Interviewer: The target is a DUF4402 domain-containing protein from unclassified Polaromonas.

Its sequence: MKTLRLLSALACAAAIASTGWAQTLGANQALAFGSFAPGASSGTVTISAAGARSSGGGVFLVPSGAGSAASYTVSGTSSATYAITLPSNGVVVLTSGPNSMAVNTFTSNPGGTGLIGGGGTQTLTVGATLTVGSNQATGSYSGSFDVMVEYN

The starting minibinder: MSREERRERLRREAEEVAEYFRRKYADRGARVELRLGDDFAPIYVYTDEGELIMMRALHDVPAEALRR

In silico complex, binder last:
């Protein structure tokens, strides 16, 4: 009863599209390494937090198989800050049957700490580096990673 | 590999994370909410007063290794 009146009196907060769950994490896009061809020597596929894809070593990117950075909408109170925690090296592995490739060197934009804008949101993007072994087996690889957002 | 198999893996991993937070915040009476989607599973941790402490999300990652 009193809380309902308070919500009405704070129409500015409601205008930011807040309903009970003002603080949310929504996904816009997955972290995807796209299509590539392994070579005779090991190498990498890197997705930057800005979404740029590059290769290193013996890996050849397939142009038609674009990758992407993960993208999230972090919602919350304007001017609130939040801490970002990404997976440590050695945690994330993609698999295809018995075969695997490690995902390391997670990056984000913003890095470390985010700041909710005047509109009640901030876009958080995440990139990483996939290690591709010498003569890595072909196939569809998949795994999962996690991201943590803590409001201060 | 199949869409259903990936979603089931995501569910298992997300439930393990949620259980970790349920134990971690058990003495504070915290509530943990998991919303399982097809390739994204956000987890919300609330205080016993209903204030959101943190969000954590599991997200699928694909890669296609092809022949040269």
């Amino acid at each position: 009863m009193k809380t309902l009146r308070l919500l009405s009196a704070l129409a500015c907060a409601a205008a930011i599209a807040s309903t009970g769950w003002a603080q949310t994490l929504g996904a816009n896009q997955a972290l995807a390494f796209g299509s590539f061809a392994p070579g005779a020597s090991s190498g990498t596929v890197t997705i930057s937090a800005a979404g740029a894809r590059s290769s290193g070593g013996g890996v050849f990117l397939v142009p038609s198989g674009a990758g992407s950075a993960a993208s999230y909408t972090v919602s919350g109170t304007s001017s609130a800050t939040y801490a970002i925690t990404l997976p440590s090296n050695g945690v994330v592995v993609l698999t295809s049957g018995p075969n695997s490739m490690a995902v390391n060197t997670f990056t984000s934009n913003p890095g470390g700490t985010g700041l909710i804008g005047g509109g009640g949101t901030q876009t958080l993007t995440v990139g990483a580096t996939l290690t591709v072994g010498s003569n890595q087996a072909t196939g569809s690889y998949s795994g999962s990673f996690d991201v943590m957002v803590e409001y201060n | 590999m199949s869409r259903e198999e990936r979603r089931e893996r995501l569910r298992r991993e997300a439930e393990e994370v949620a259980e970790y937070f349920r134990r971690k915040y058990a003495d504070r009476g915290a509530r943990v909410e998991l919303r399982l989607g097809d390739d994204f599973a956000p987890i919300y941790v609330y205080t016993d007063e209903g204030e959101l402490i943190m969000m954590r999300a599991l997200h699928d990652v694909p890669a296609e290794a092809l022949r040269r």

Designer: All the structures and binding changes here are computer predictions, not lab measurements.

Interviewer: Are the binder substitutions F40V and A65S expected to enhance or reduce affinity?

Designer: They are expected to reduce it. In the binder's second strand, F40 covers target L25, G26, A27 and Y72, whereas valine reaches only A27. In the third strand, S65 adds a hydrogen bond to the backbone of target A137 but loses P38. Lost nonpolar contact may outweigh that bond, though neither substitution is isolated.

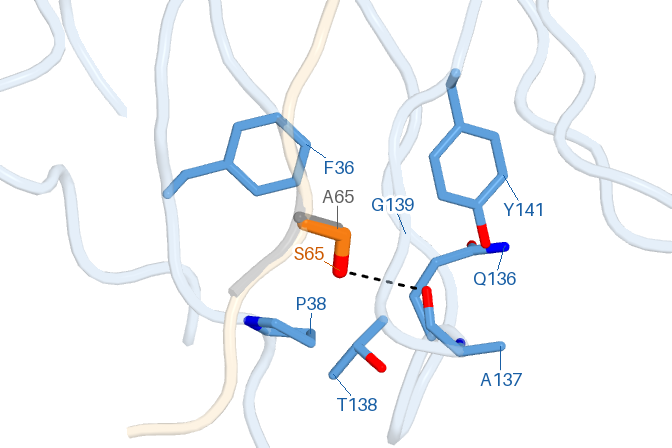
A65S near target F36, P38 and A137, with the old side chain gray, the new one orange and target residues blue. The close-ups each come from a single predicted structure, whose polar contacts are dashed; the text follows the consensus of the predictions, so the two can differ.

Interviewer: Which direction does predicted binding move with P42I and V61A?

Designer: Upward. In the second strand, I42 rests against target L25, which proline only grazed. In the third, A61 gives up target F33 and L94 but keeps L31, F145 and its backbone bond to G143. Binder A63 now reaches F33, while binder F40 loses L25 and Y72. Better strand geometry or a closer fit could explain the gain. Both substitutions enter the parent sequence, on which further steps build.

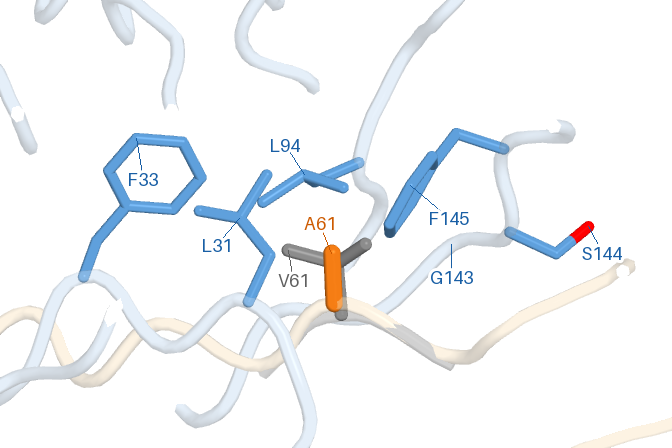
V61A among target L31, F33, L94 and F145.

Interviewer: Are R9M and M55Y likely to make the binder stickier?

Designer: No, likely less sticky. Position 9, in the helix, loses target G143. In the third strand, M55 touches target T24, L25, V149 and Y151 and pairs with the V149 backbone; tyrosine keeps only L25, and the binder shifts. A rigid ring may fit poorly where flexible methionine sits, but R9M could contribute too.

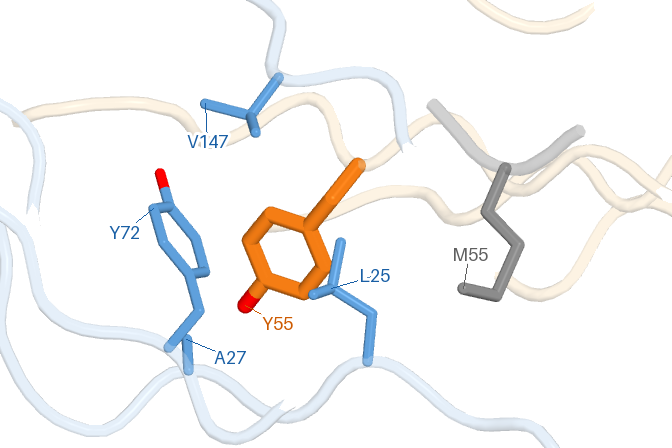
M55Y near target L25, A27, Y72 and V147, with the old binder laid onto the new pose.

Interviewer: What is the expected effect of R35M on affinity?

Designer: A reduction is expected. From the binder's first strand, R35 hydrogen-bonds to the backbone of target L25. Methionine cannot donate such a bond and finds no lasting contact, which probably explains the loss.

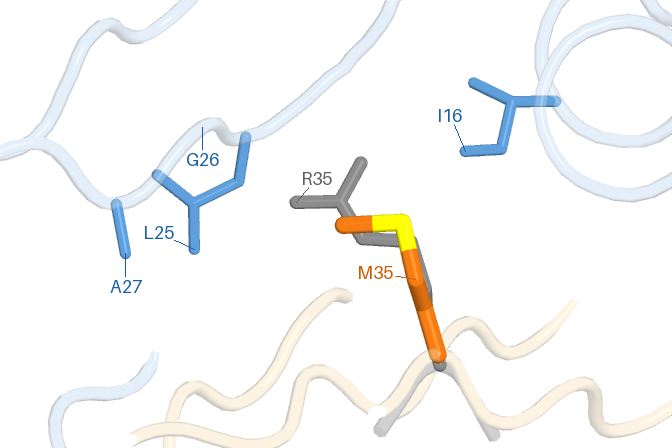
R35M near target L25, G26 and A27.

Interviewer: Where does predicted binding go with R35F and Y44W?

Designer: Sharply downward. Both R35 and second-strand Y44 lose their hydrogen bonds to the target's L25 backbone. Phenylalanine finds no stable partner, tryptophan touches target C12 instead, and binder I42 leaves L25. Losing both polar anchors plausibly costs more than losing one.

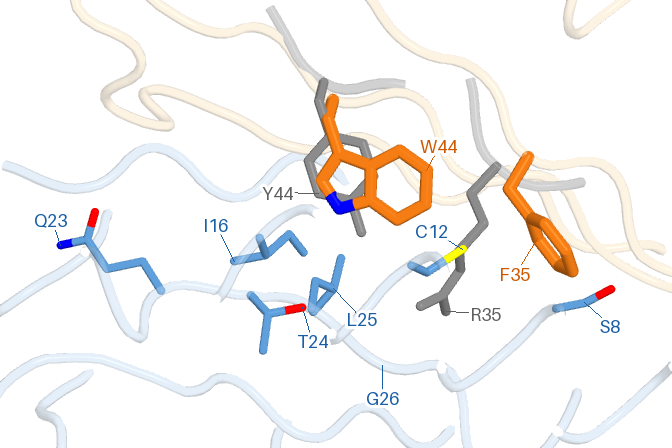
Y44W and R35F near target C12, T24 and L25.

Interviewer: Is L58G likely to make it stickier?

Designer: No, likely much less sticky. Third-strand L58 lies against target D146, while glycine only brushes F145. Binder L52 and R56 also lose target Y151 and M148, respectively. Glycine's flexibility may loosen the strand beyond the substituted position.

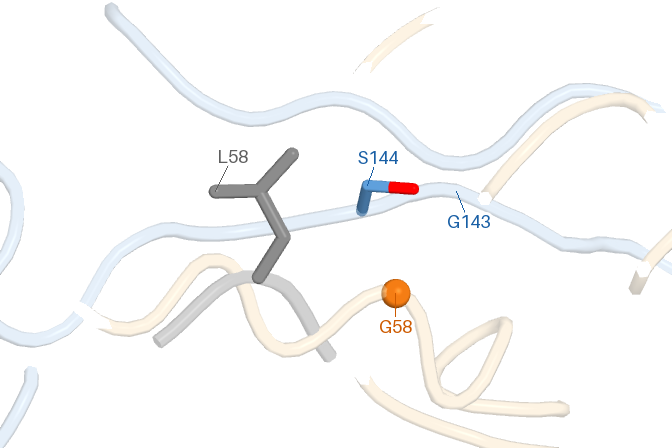
L58G near target G143 and S144, with the old binder laid onto the new pose.

Interviewer: Should R9N and D60G enhance or reduce affinity?

Designer: The prediction is a reduction. The shorter asparagine loses R9's contact with target G143. Third-strand position 60 skims the same target residues as before, so any cost there might come from flexibility. The two effects cannot be separated.

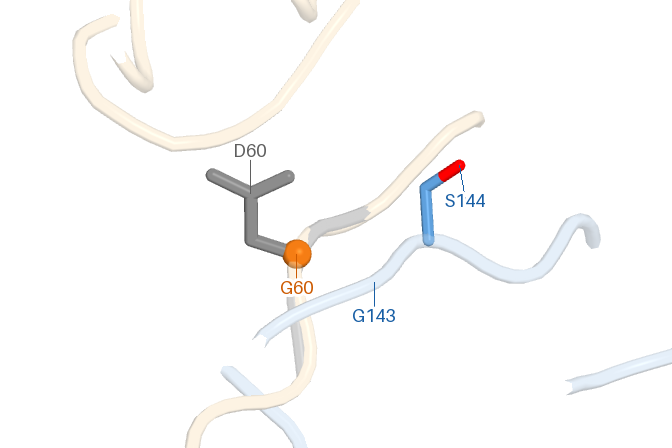
D60G near target G143 and S144.

Interviewer: Which way does A61F move modelled binding?

Designer: Steeply down. Phenylalanine adds contacts with target F33 and L94, but the backbone bond to G143 disappears, as do contacts from binder R9, I42 and L52. I infer that the ring is too bulky to let the strands pair closely, even in a hydrophobic site.

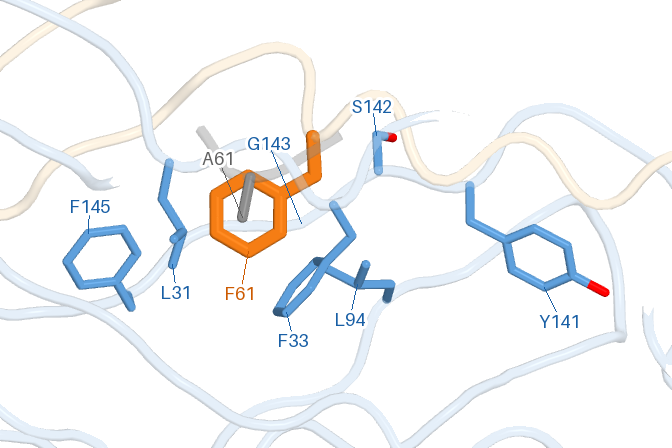
A61F among target L31, F33, L94, G143 and F145.

Interviewer: Are D60I and A63G likely to add stickiness?

Designer: No, they likely take much of it away. I60, like aspartate, makes only glancing contact. Further along the strand, G63 keeps the backbone bond to target Y141 but lacks the methyl group that meets F33 and F36. Binder R9 also loses G143. That methyl may matter, although D60I could share the cost.

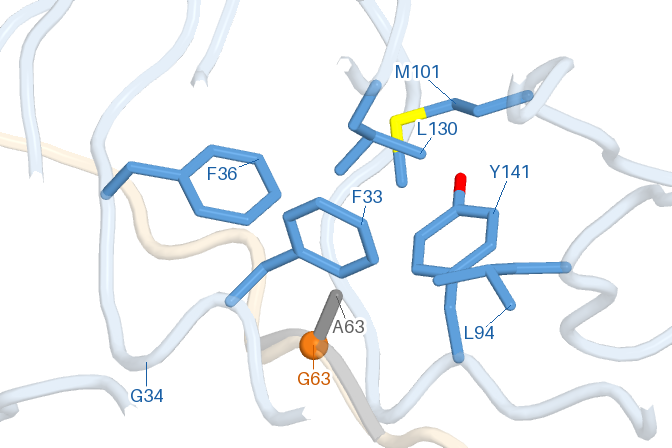
A63G near target F33, F36 and Y141.

Interviewer: Are F40E and E64P expected to be enhancing or reducing?

Designer: Strongly reducing is the expectation, and the binder has no reliable placement, so its new contacts are unknown. In the parent sequence, F40 touches target A27, and third-strand E64 bonds to S140 and the backbones of G34 and F36. Proline lacks the amide hydrogen used in strand pairing, and glutamate puts charge at a nonpolar contact. Either could be disruptive.

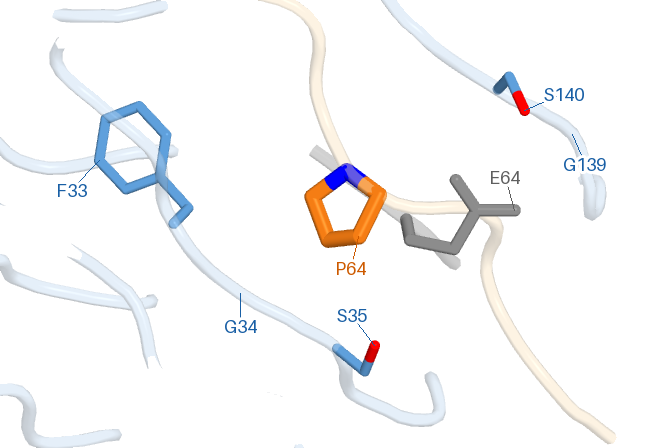
E64P near target G34, S35 and S140.

Interviewer: In which direction does P62L take predicted binding?

Designer: Far upward. This third-strand proline touches target A32 and pairs with the F33 backbone. Leucine keeps that pairing, adds a backbone bond to L31 and trades A32 for S142. Binder R9, H59 and D60 gain hydrogen bonds to the backbones of target G143, A30 and L31, respectively. Restoring the amide hydrogen probably lets the strands zip together more fully. P62L joins the parent sequence.

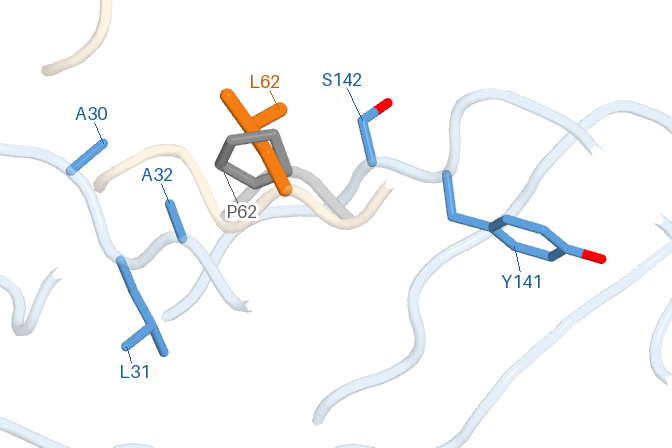
P62L near target L31, A32 and S142.

Interviewer: Would G37E and I53K make the binder stickier?

Designer: No, likely far less sticky. Loop position 37 has no persistent target contact either way. Third-strand I53 grazes target E150, while lysine pairs with the Y151 backbone, and binder H59 loses its bond to target A30. These contacts hardly explain so large a drop.

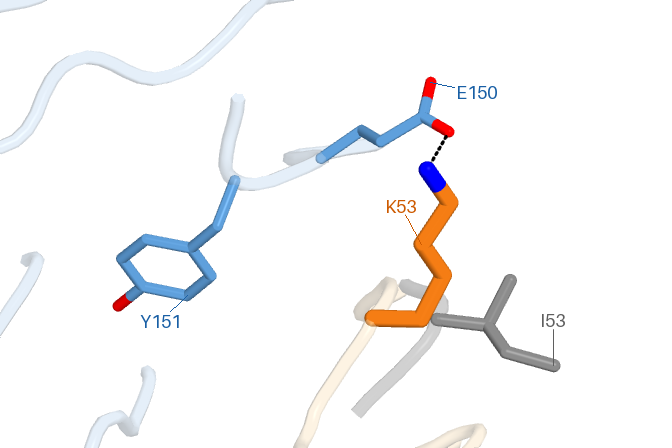
I53K near target E150 and Y151.

Interviewer: Is G37E alone expected to enhance or reduce affinity?

Designer: It is expected to reduce it, though less severely, suggesting that I53K adds its own cost. E37 still has no lasting target partner, yet binder H59 again loses the A30 bond. Perhaps the loop needs a backbone shape that glycine adopts more easily.

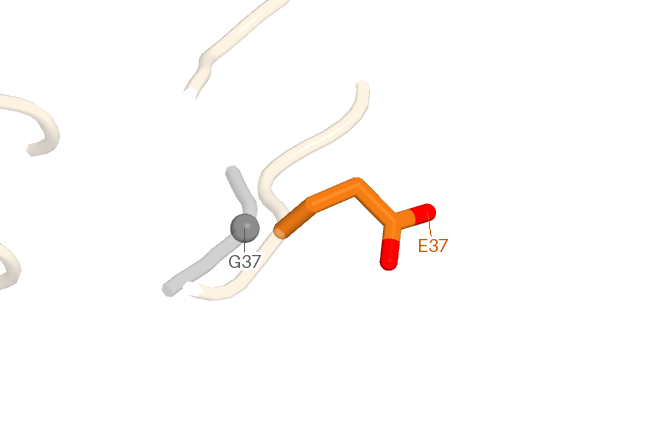
G37E, with no target residue close enough to be drawn.

Interviewer: How does computed binding move with I42A?

Designer: Downward. Alanine, like the original proline, scarcely reaches target L25. Binder A57 picks up that contact, but H59 loses its bond to target A30. This suggests that isoleucine's larger hydrophobic side chain is useful here.

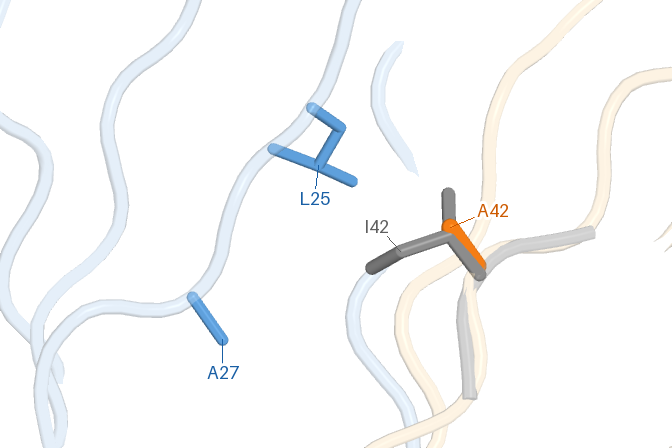
I42A near target L25 and A27.

Interviewer: Are G37E and M54I likely to increase stickiness?

Designer: No, a large decrease is likely. In the third strand, I54 keeps target M148 and adds E150, and binder I53 pairs with Y151. However, binder L52 loses Y151 and H59 loses the A30 bond. E37 remains without a partner. The drop exceeds that of G37E alone, so branched isoleucine may suit this spot less than methionine.

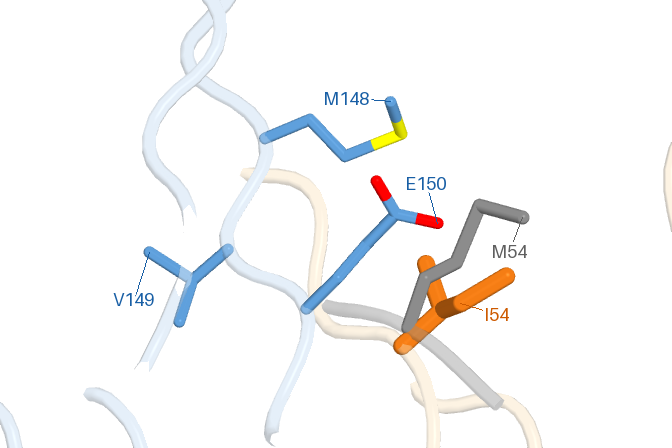
M54I near target M148, V149 and E150.

Interviewer: Should R56Y and R67P be enhancing or reducing for affinity?

Designer: They are expected to be neither. Third-strand Y56 replaces a salt bridge to target D146 with a hydrogen bond and keeps M148. In the tail, P67 settles against target T138, which arginine only skimmed. Binder Y44 gains a bond to target T24, while R9 loses its bond to G143. Gains and losses may cancel, and the parent sequence stays.

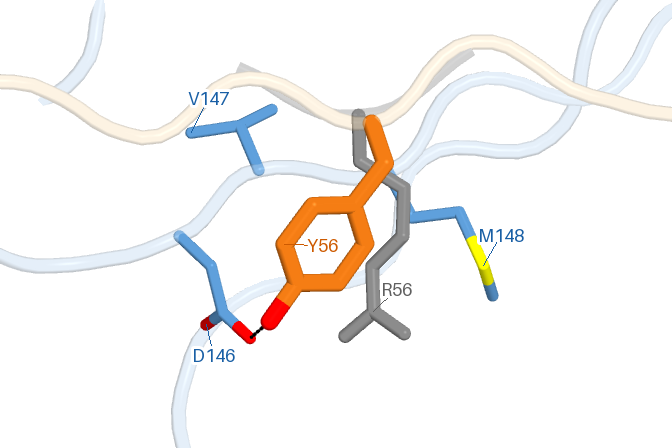
R56Y near target D146, V147 and M148.

Interviewer: Which design comes out best overall?

Designer: The one carrying P42I, V61A and P62L. It has a confidently modelled interface and is predicted to bind far better than the starting design.

Its sequence: MSREERRERLRREAEEVAEYFRRKYADRGARVELRLGDDFAIIYVYTDEGELIMMRALHDALAEALRR

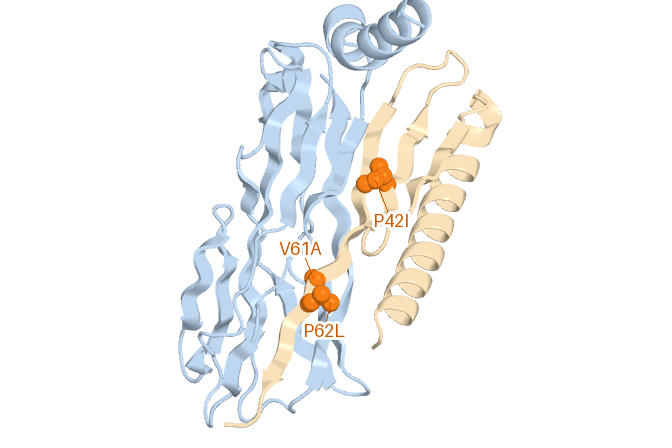
The final complex, with the target pale blue, the binder pale orange and side chains that differ from the start as orange spheres.

Interviewer: What does this target want from a binder?

Designer: The predictions favor a long strand, binder positions 55 to 66, whose backbone pairs with the target along G139 to V149 on one side and L31 to F36 on the other. They favor leucine over proline at 62, a small side chain at 61 and leucine over glycine at 58. Less certainly, they support methionine at 54 and 55 and alanine at 63 and 65. Binder H59 bonds to target A30 and Y72, and position 56 may accept either arginine or tyrosine facing D146.

Around target L25 and A27, they favor hydrophobic I42 and probably F40, with hydrogen-bond donors at 35 and 44. Glycine is preferred to glutamate at 37, and R9 seems worth keeping for its reach to target G143. They argue against proline or glycine within the paired strand, and against bulk that adds side-chain contacts at the expense of backbone hydrogen bonds.